# Tuning a nanobody against a BlaI/MecI/CopY family regulator

The target is a transcriptional regulator of the BlaI/MecI/CopY family from Lactobacillales, and the sequence used may be just one domain of it. The site takes in a helical stretch from Lys59 to Lys72, the loop-rich segment that follows, and residues around Gln90. The binder is a 121-residue nanobody, numbered sequentially along its chain instead of by an antibody scheme.

Target sequence: MSAEESTKKAQDILSLYNILKEKVIPNLNSVSGIQFLDFIFSAPIFKAEQVSENLKISKRTTYTLLNKLIDKGYLSTDNAQRNKTYYCPQLLSIVQ

Starting nanobody: QVQLVESGGGLVQAGGSLRLSCAASGFTSNDYTGHWYRQAPGKEREWVAAISSDGGTTHYADSVKGRFTISRDNAKNTVYLQMNSLKPEDTAVYYCNVQKSESEEYTYSYWGQGTQVTVSA

The two are predicted to dock like this:
Amino acid sequence: MSAEESTKKAQDILSLYNILKEKVIPNLNSVSGIQFLDFIFSAPIFKAEQVSENLKISKRTTYTLLNKLIDKGYLSTDNAQRNKTYYCPQLLSIVQ
Amino acid sequence: QVQLVESGGGLVQAGGSLRLSCAASGFTSNDYTGHWYRQAPGKEREWVAAISSDGGTTHYADSVKGRFTISRDNAKNTVYLQMNSLKPEDTAVYYCNVQKSESEEYTYSYWGQGTQVTVSA
Repeated sequence: MSAEESTKKAQDILSLYNILKEKVIPNLNSVSGIQFLDFIFSAPIFKAEQVSENLKISKRTTYTLLNKLIDKGYLSTDNAQRNKTYYCPQLLSIVQ
Repeated sequence: QVQLVESGGGLVQAGGSLRLSCAASGFTSNDYTGHWYRQAPGKEREWVAAISSDGGTTHYADSVKGRFTISRDNAKNTVYLQMNSLKPEDTAVYYCNVQKSESEEYTYSYWGQGTQVTVSA
């Protein structure tokens, strides 16, 4: 990966972060919103357990948060019935 | 039995247009998000576009922004991808994916079989 590609990826990541901060955070419970956004960008492929542990919120609150973002198209999940993997398609499209 | 069937793929010259359809059957409602992915030979599957369940929010990969438009017709349970200004680099199998939350803990993810898009120079 060239220095030009790395710079563009970094710029695209920052741009996405700011868009999500402006459009996603107002729709979330206040304190958890920033922590969740920071978590996604540090771990763009994750499990619900990681969210609940990292943000120190209940499983119920975690699933409510994840489902809101899935319904808006910001997150996707795999076909697994249990222990699902979640990811942000826009973020992955930048870093891949 | 949920089924997704993509259609509308084919061979087209660069600069041309195609409209892909993803007909969803087996759903009792249309409260699902729609996604399009694509995979070129020898490459990893990549995300292209997403649309919220009510159609009010759309998202695009930078490589297709301004050229592709995702839409949906909830009366037909169909998600569309309008592809304009096609380039040879858009050549891939295009896959429809839908996500549906059934409860707080259960979200289902469904995939279609794919439709081939080939863009000649």

Every structure and binding change here came from a computational model, and none was measured. Mutated residues always belong to the nanobody, and the starting sequence was the first running best.

## 1. Ser109 to Arg

Ser109, in CDR3, hydrogen-bonded to the backbone of target Thr77 and packed against Thr77 and Asn79. With arginine there, the predicted interaction was essentially undisturbed, and the mutation was dropped. Arg109 kept those contacts and reached target Asp78 and Tyr87, but nanobody Thr107 lost its hydrogen bond to target Asn67, so the changes may have cancelled.

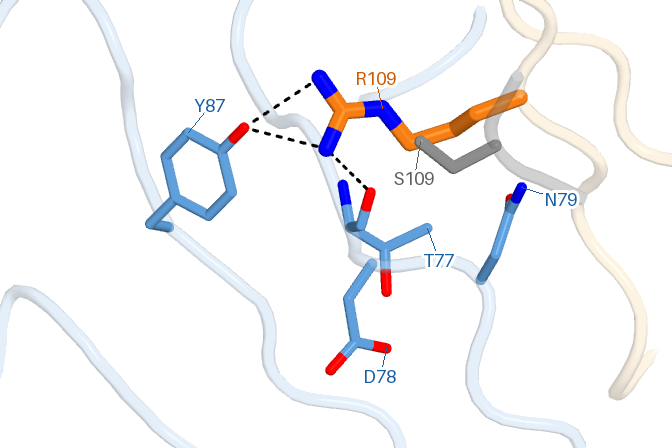
Ser109 to Arg beside Thr77, Asp78, Asn79 and Tyr87, with the old side chain gray, the new one orange and target residues blue. Only one of the repeated predictions is pictured each time, with dashes for its possible hydrogen bonds; the text goes by what most predictions agree on, which may be fewer bonds.

## 2. Thr33 to Lys and Ser101 to Asn

Thr33, in CDR1, rested on target Asp71, while Ser101, in CDR3, hydrogen-bonded to target Asn67. The modelled interface was far worse than that of the running best, and the pair was discarded. No reliable binding pose emerged. Either larger side chain might have crowded the helix, but their effects could not be separated.

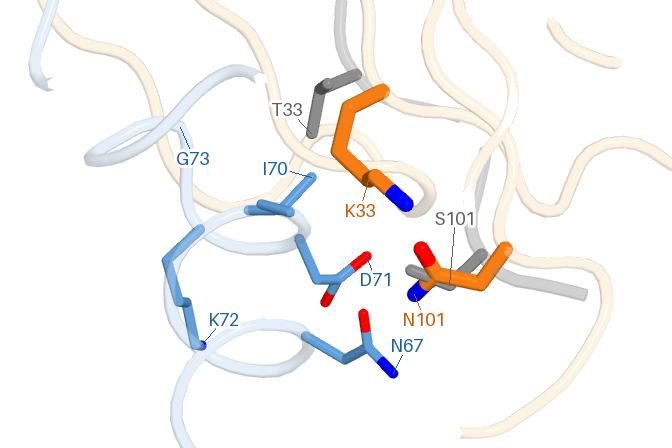
Thr33 to Lys and Ser101 to Asn, with target Asn67 and Ile70 to Gly73.

## 3. His59 to Phe

His59, in CDR2, hydrogen-bonded to the backbone of target Lys72 and lay against Gly73 and Tyr74. It seemed that phenylalanine left predicted affinity lower, so histidine stayed. The pose was too uncertain to read. Phenylalanine cannot make that hydrogen bond, and its ring may be too bulky here.

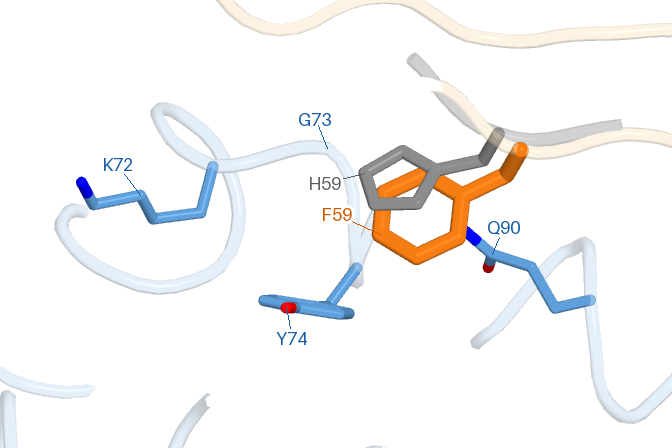
His59 to Phe, with target Lys72, Gly73, Tyr74 and Gln90.

## 4. Ser52 to Ala

Ser52, in CDR2, packed against target Lys72. The computed binding call for alanine was a gain, making this the running best. Ala52 kept the contact, while nanobody Asp54 formed a salt bridge with Lys72 and Thr33 hydrogen-bonded to the backbone of target Ile70 and Asp71. Removing the hydroxyl may have let the loops settle against the helix end.

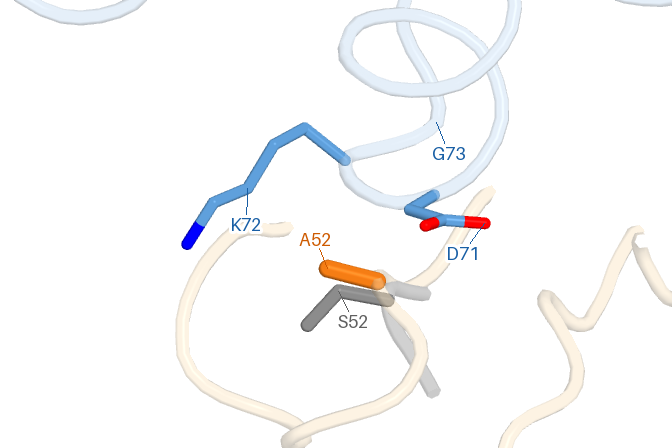
Ser52 to Ala, with target Asp71, Lys72 and Gly73.

## 5. His59 to Thr

His59 still met target Lys72, Gly73 and Tyr74. Following its change to threonine, the nanobody was expected to bind far more tightly, and the mutation was carried forward. Thr59 gave up the hydrogen bond and packed on target Tyr74 and Gln90. Nanobody His35, Thr57 and Tyr106 gained contacts with target Gly73, Tyr74 and Lys84, respectively. A compact side chain probably allowed a closer fit.

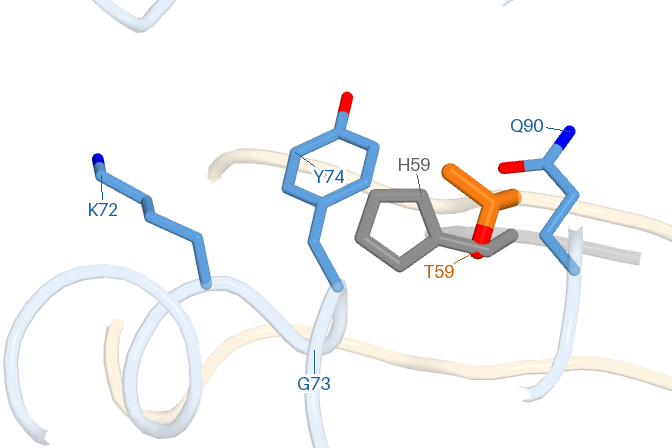
His59 to Thr, with target Lys72, Gly73, Tyr74 and Gln90.

## 6. Ser53 to Lys and Tyr108 to Phe

Ser53, in CDR2, shared a backbone-to-backbone hydrogen bond with target Asp71, and Tyr108, in CDR3, grazed target Asn79. The pair left the modelled interaction about the same and was not kept. Lys53 preserved the backbone bond and added a salt bridge to Asp71, while Phe108 made no lasting contact. Nanobody Asp54 lost its bridge to target Lys72, perhaps offsetting the new one.

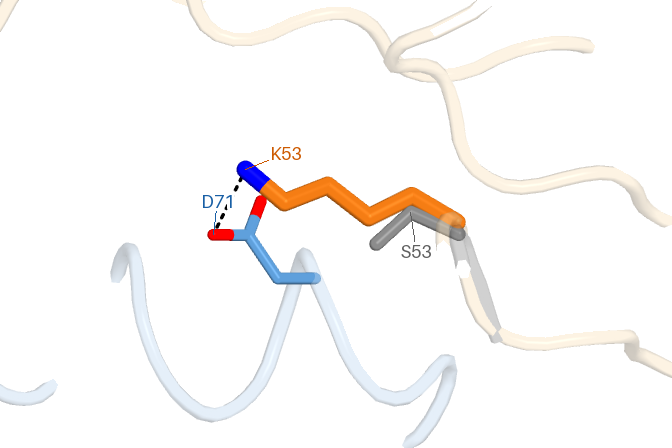
Ser53 to Lys, with target Asp71.

## 7. Ser109 to Asn

Ser109 now hydrogen-bonded to target Thr77 and Asn79 and packed on Asp78. With asparagine, the predicted interface fell far below that of the running best, so serine stayed. Asn109 retained both bonds but packed on Asn79 instead of Asp78. That modest shift does not readily explain so large a loss.

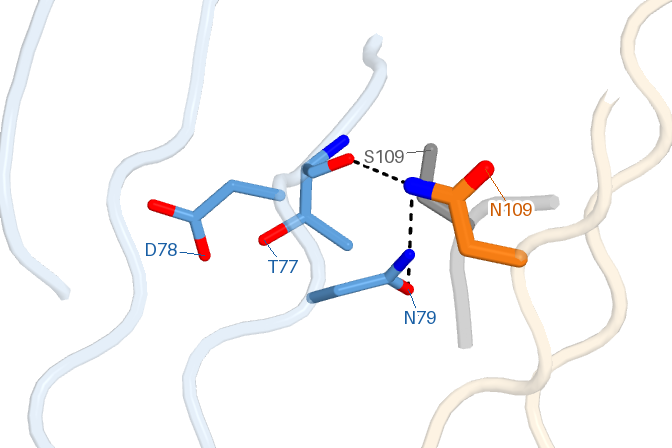
Ser109 to Asn, with target Thr77, Asp78 and Asn79.

## 8. Gln99 to Ser and Glu105 to Trp

In CDR3, Gln99 lay against target Ser76 and hydrogen-bonded to the Thr77 backbone, while Glu105 touched target Tyr63. Together the mutations appeared to leave computed affinity far lower, and both were dropped. The model found no convincing pose. Serine may be too short to replace glutamine, or tryptophan too large for its spot.

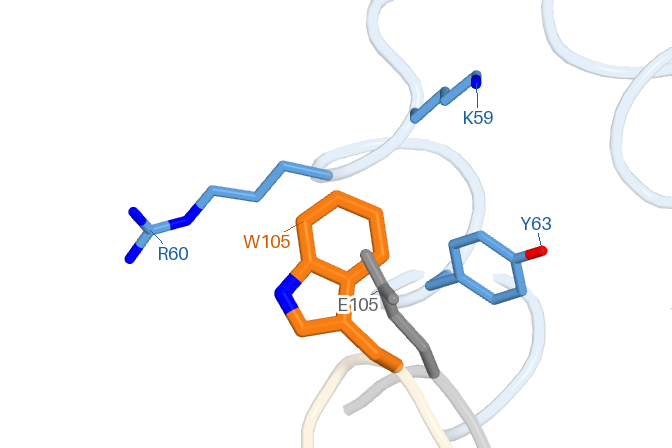
Glu105 to Trp, with target Lys59, Arg60 and Tyr63.

## 9. Thr57 to Ala and Tyr106 to Asp

Thr57, in CDR2, packed on target Tyr74. Tyr106, in CDR3, bonded to the backbone of target Asn79 and leaned on Lys84. The predicted binding call was no real change, and the running best stood. Ala57 only brushed target Lys72, and Asp106 made no stable contact. Either the old contacts mattered little, or new ones compensated, from nanobody Glu104 and Thr107 to target Tyr63 and Asn67.

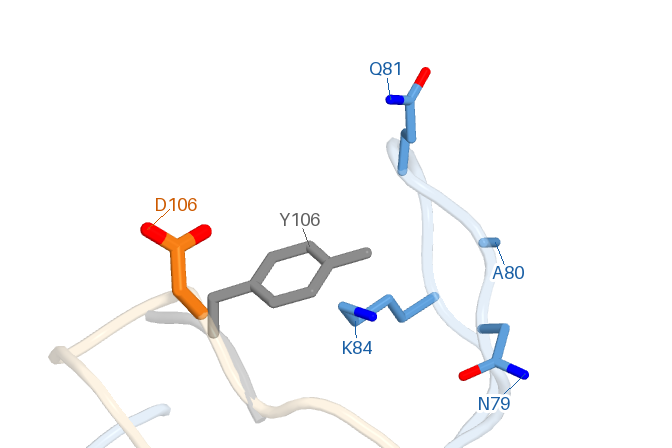
Tyr106 to Asp, with target Asn79, Ala80, Gln81 and Lys84.

## 10. Ser101 to Gly and Thr107 to Pro

Ser101 now only skimmed target Asn67 and Asp71. Thr107, also in CDR3, packed on target Ile70 and Thr77 and bonded to Lys84 through its own backbone. After both mutations, the nanobody was expected to bind less tightly, so neither was kept. Gly101 remained marginal, and Pro107 lost the packing and the bond. Proline's constrained backbone is a plausible cause, though glycine could also have loosened the loop.

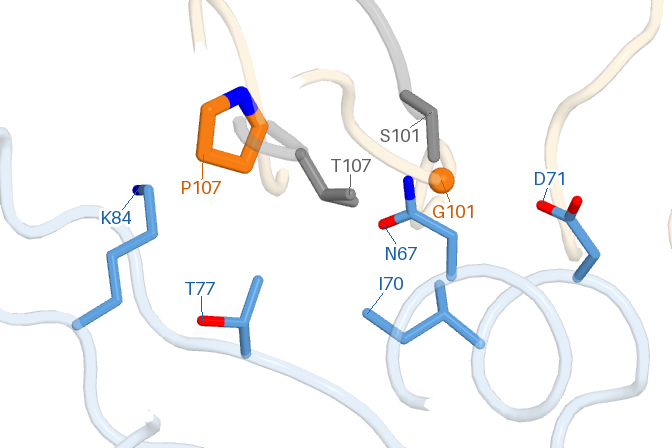
Thr107 to Pro and Ser101 to Gly, with target Asn67, Ile70, Asp71, Thr77 and Lys84.

## 11. Ser103 to Tyr

Ser103, in CDR3, made only faint contact with target Asn67. Tyrosine left the computed interaction much as it was and was not adopted. Its contact was equally faint, suggesting that the side chain points away from the target.

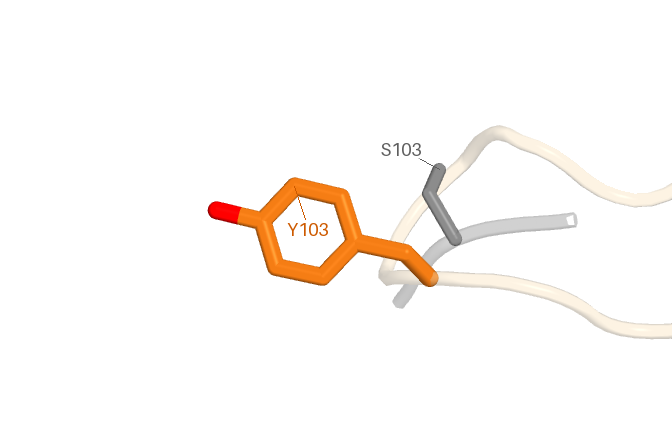
Ser103 to Tyr, with no target residue close enough to be drawn.

## 12. Thr59 to Leu and Tyr108 to Ser

Thr59 packed on target Tyr74 and Gln90, and Tyr108 grazed target Asn79. The modelled interface was far poorer than that of the running best, and the pair was dropped. Leu59 kept both partners and Ser108 had none, but nanobody His35, Ala52 and Ser53 lost their contacts with target Ser76, Lys72 and Asp71. Leucine's bulk may have displaced CDR2, although Ser108 could share the blame.

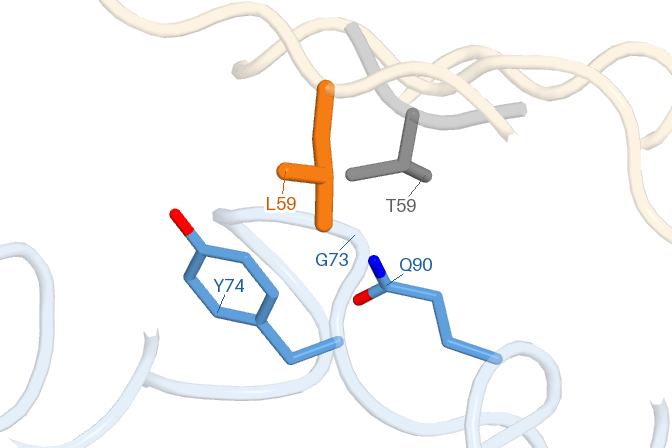
Thr59 to Leu, with target Gly73, Tyr74 and Gln90.

## 13. Ser53 to His

Ser53 held its backbone hydrogen bond with target Asp71. Histidine seemed to leave predicted affinity much lower, so serine stayed. His53 lost that bond, and the salt bridges from nanobody Asp54 and Asp62 to target Lys72 and Lys8 disappeared. Since the longer Lys53 had kept the bond, the trouble was probably the rigid ring's shape more than its size.

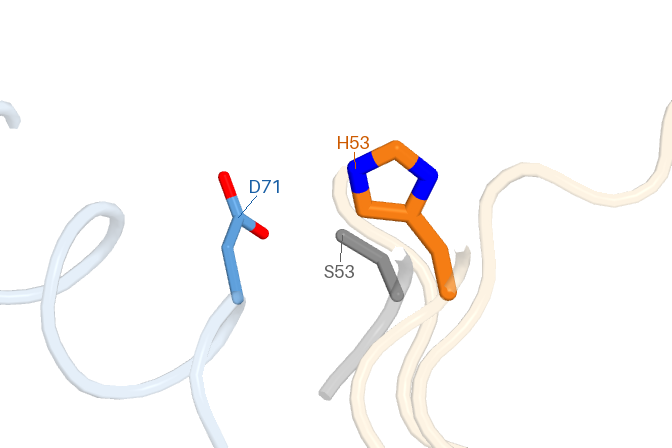
Ser53 to His, with target Asp71.

## 14. Ser101 to Asp

Ser101 sat just within reach of target Asn67 and Asp71. The computed binding call for aspartate was a loss, and it was discarded. Asp101 packed on Asn67 but brought its negative charge close to Asp71, so repulsion likely outweighed the added contact.

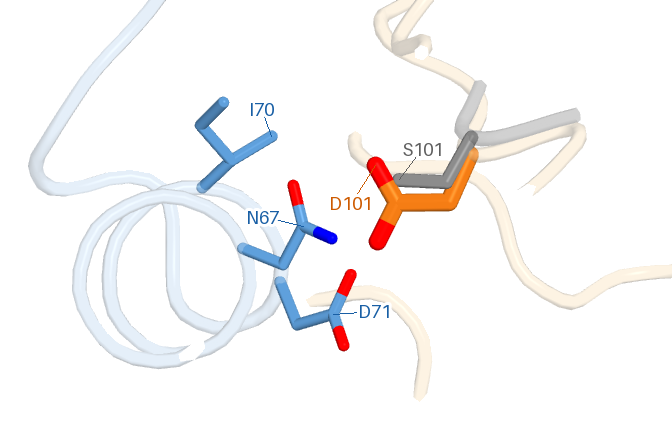
Ser101 to Asp, with target Asn67, Ile70 and Asp71.

## 15. Thr57 to Ser and Thr107 to Val

Thr57 touched target Tyr74, while Thr107 engaged target Ile70, Thr77 and Lys84. Following these mutations, the nanobody was predicted to bind less tightly, and both threonines stayed. Ser57 traded Tyr74 for a bond to the target Lys72 backbone. Val107 kept its contacts, but nanobody Ser109 lost its hold on target Thr77 and Asp78. The missing hydroxyl at 107 may have mattered, though it was never tested alone.

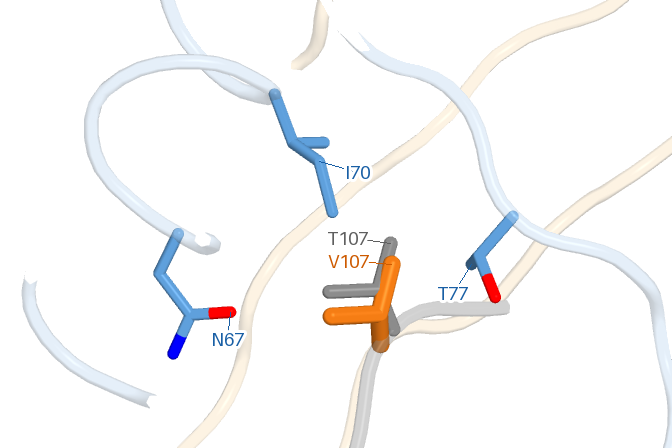
Thr107 to Val, with target Asn67, Ile70 and Thr77.

## 16. Thr33 to Ser and Glu105 to Tyr

Thr33 now only brushed target Ile70, Asp71 and Gly73, and Glu105 packed on target Tyr63. The pair reinforced the predicted interaction and became the running best. Ser33 hydrogen-bonded to the Ile70 backbone and packed on Asp71, while Tyr105 spread across target Lys59, Arg60 and Tyr63. An aromatic ring suits the long stems of lysine and arginine, but either mutation could have supplied the gain.

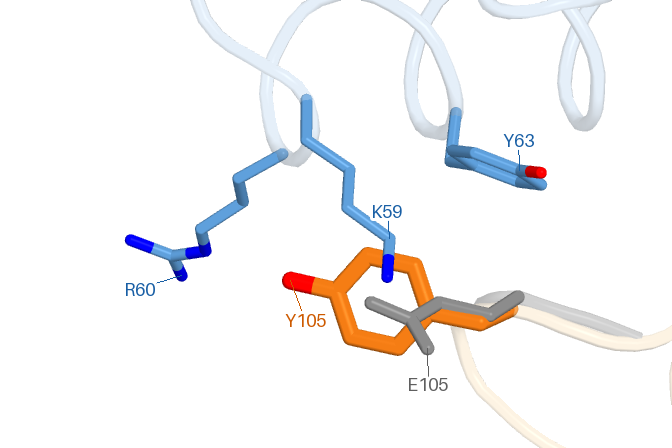
Glu105 to Tyr, with target Lys59, Arg60 and Tyr63.

## 17. Thr59 to His

Thr59, on target Tyr74 and Gln90, was returned to histidine. The modelled interface was worse than that of the running best, so threonine stayed. His59 recovered its bond to the target Lys72 backbone but left Gln90, and nanobody Thr57 came off Tyr74. The bond apparently did not pay for the poorer fit.

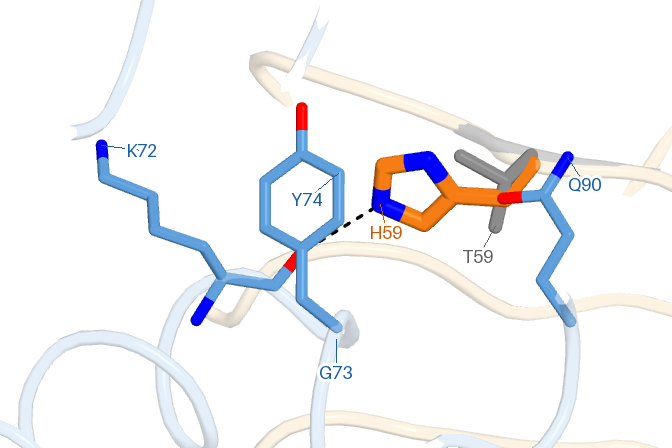
Thr59 to His, with target Lys72, Gly73, Tyr74 and Gln90.

## 18. Thr59 to Ile

Thr59 again started against target Tyr74 and Gln90. Isoleucine appeared to leave computed affinity far lower and was dropped. Ile59 touched the same partners, yet nanobody His35 lost its bond to target Ser76, as it had in the leucine design, and Tyr105 and Tyr106 also lost contacts. The position probably needs threonine's small size, its polarity, or both.

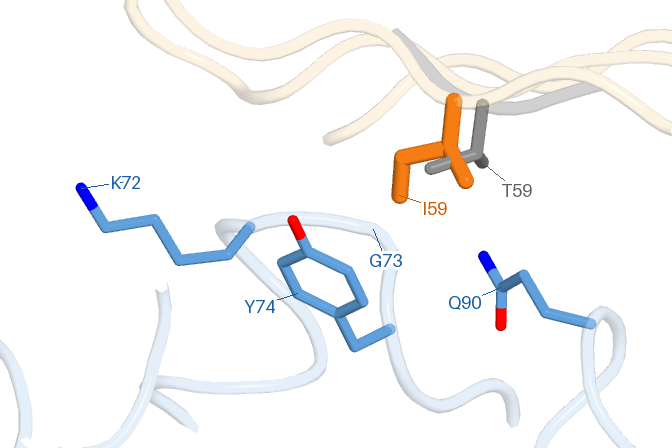
Thr59 to Ile, with target Lys72, Gly73, Tyr74 and Gln90.

## 19. Ala52 to Glu

Ala52 packed on target Lys72. The predicted binding call for glutamate was no change, so alanine stayed. Glu52 added a salt bridge to Lys72, while nanobody Ala50 lost contact with target Gly73. The position evidently had room, but the cost of shedding water may have cancelled the bridge's benefit.

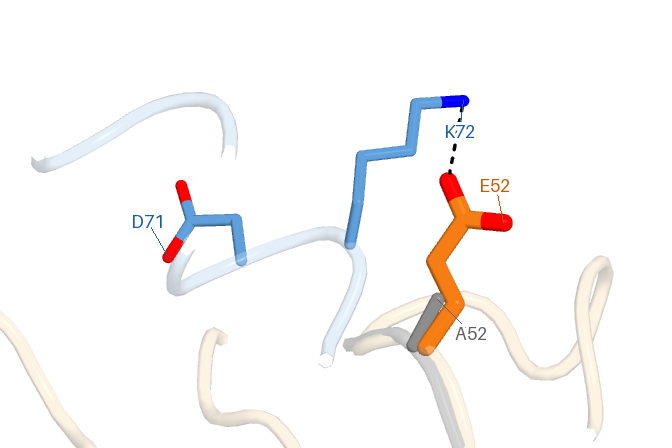
Ala52 to Glu, with target Asp71 and Lys72.

## The best design overall

Design 16 was the best, carrying Thr33 to Ser, Ser52 to Ala, His59 to Thr and Glu105 to Tyr. It was predicted to bind far better than the starting nanobody, with a confidently modelled interface.

Final nanobody: QVQLVESGGGLVQAGGSLRLSCAASGFTSNDYSGHWYRQAPGKEREWVAAIASDGGTTTYADSVKGRFTISRDNAKNTVYLQMNSLKPEDTAVYYCNVQKSESEYYTYSYWGQGTQVTVSA

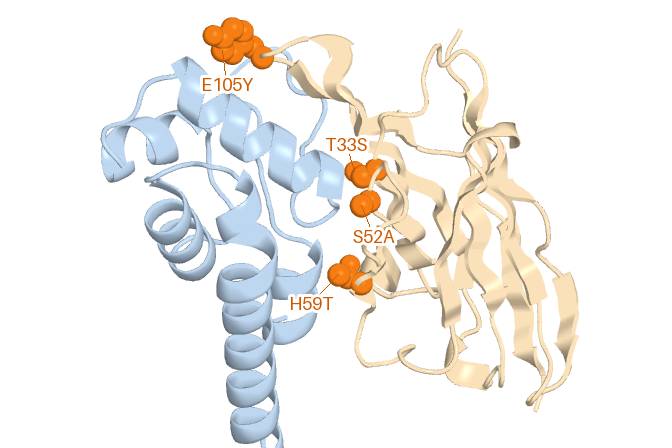
The whole final complex, with the target pale blue, the nanobody pale orange and side chains that differ from the start as orange spheres.

## What this target wants

The predictions favored a close fit around target Ile70 to Tyr74. Nanobody position 59 was the clearest case, preferring small, polar threonine to histidine, phenylalanine or isoleucine. Alanine or glutamate suited position 52, and position 53 favored keeping its backbone bond to target Asp71. Ser33 and the aromatic Tyr105 helped as a pair, at opposite ends of the helical stretch.

Along target Ser76 to Lys84, the favored design kept the hydrogen-bonding residues His35, Gln99, Thr107 and Ser109. Its Glu104 paired with target Arg60, and framework Trp47 covered target Pro89, Gln90 and Ser93.

The predictions argued against bulky hydrophobic residues at 59, histidine at 53, asparagine at 109 and a negative charge at 101. Added salt bridges at 52 and 53 brought no net computed gain, and neither did a large side chain at 103.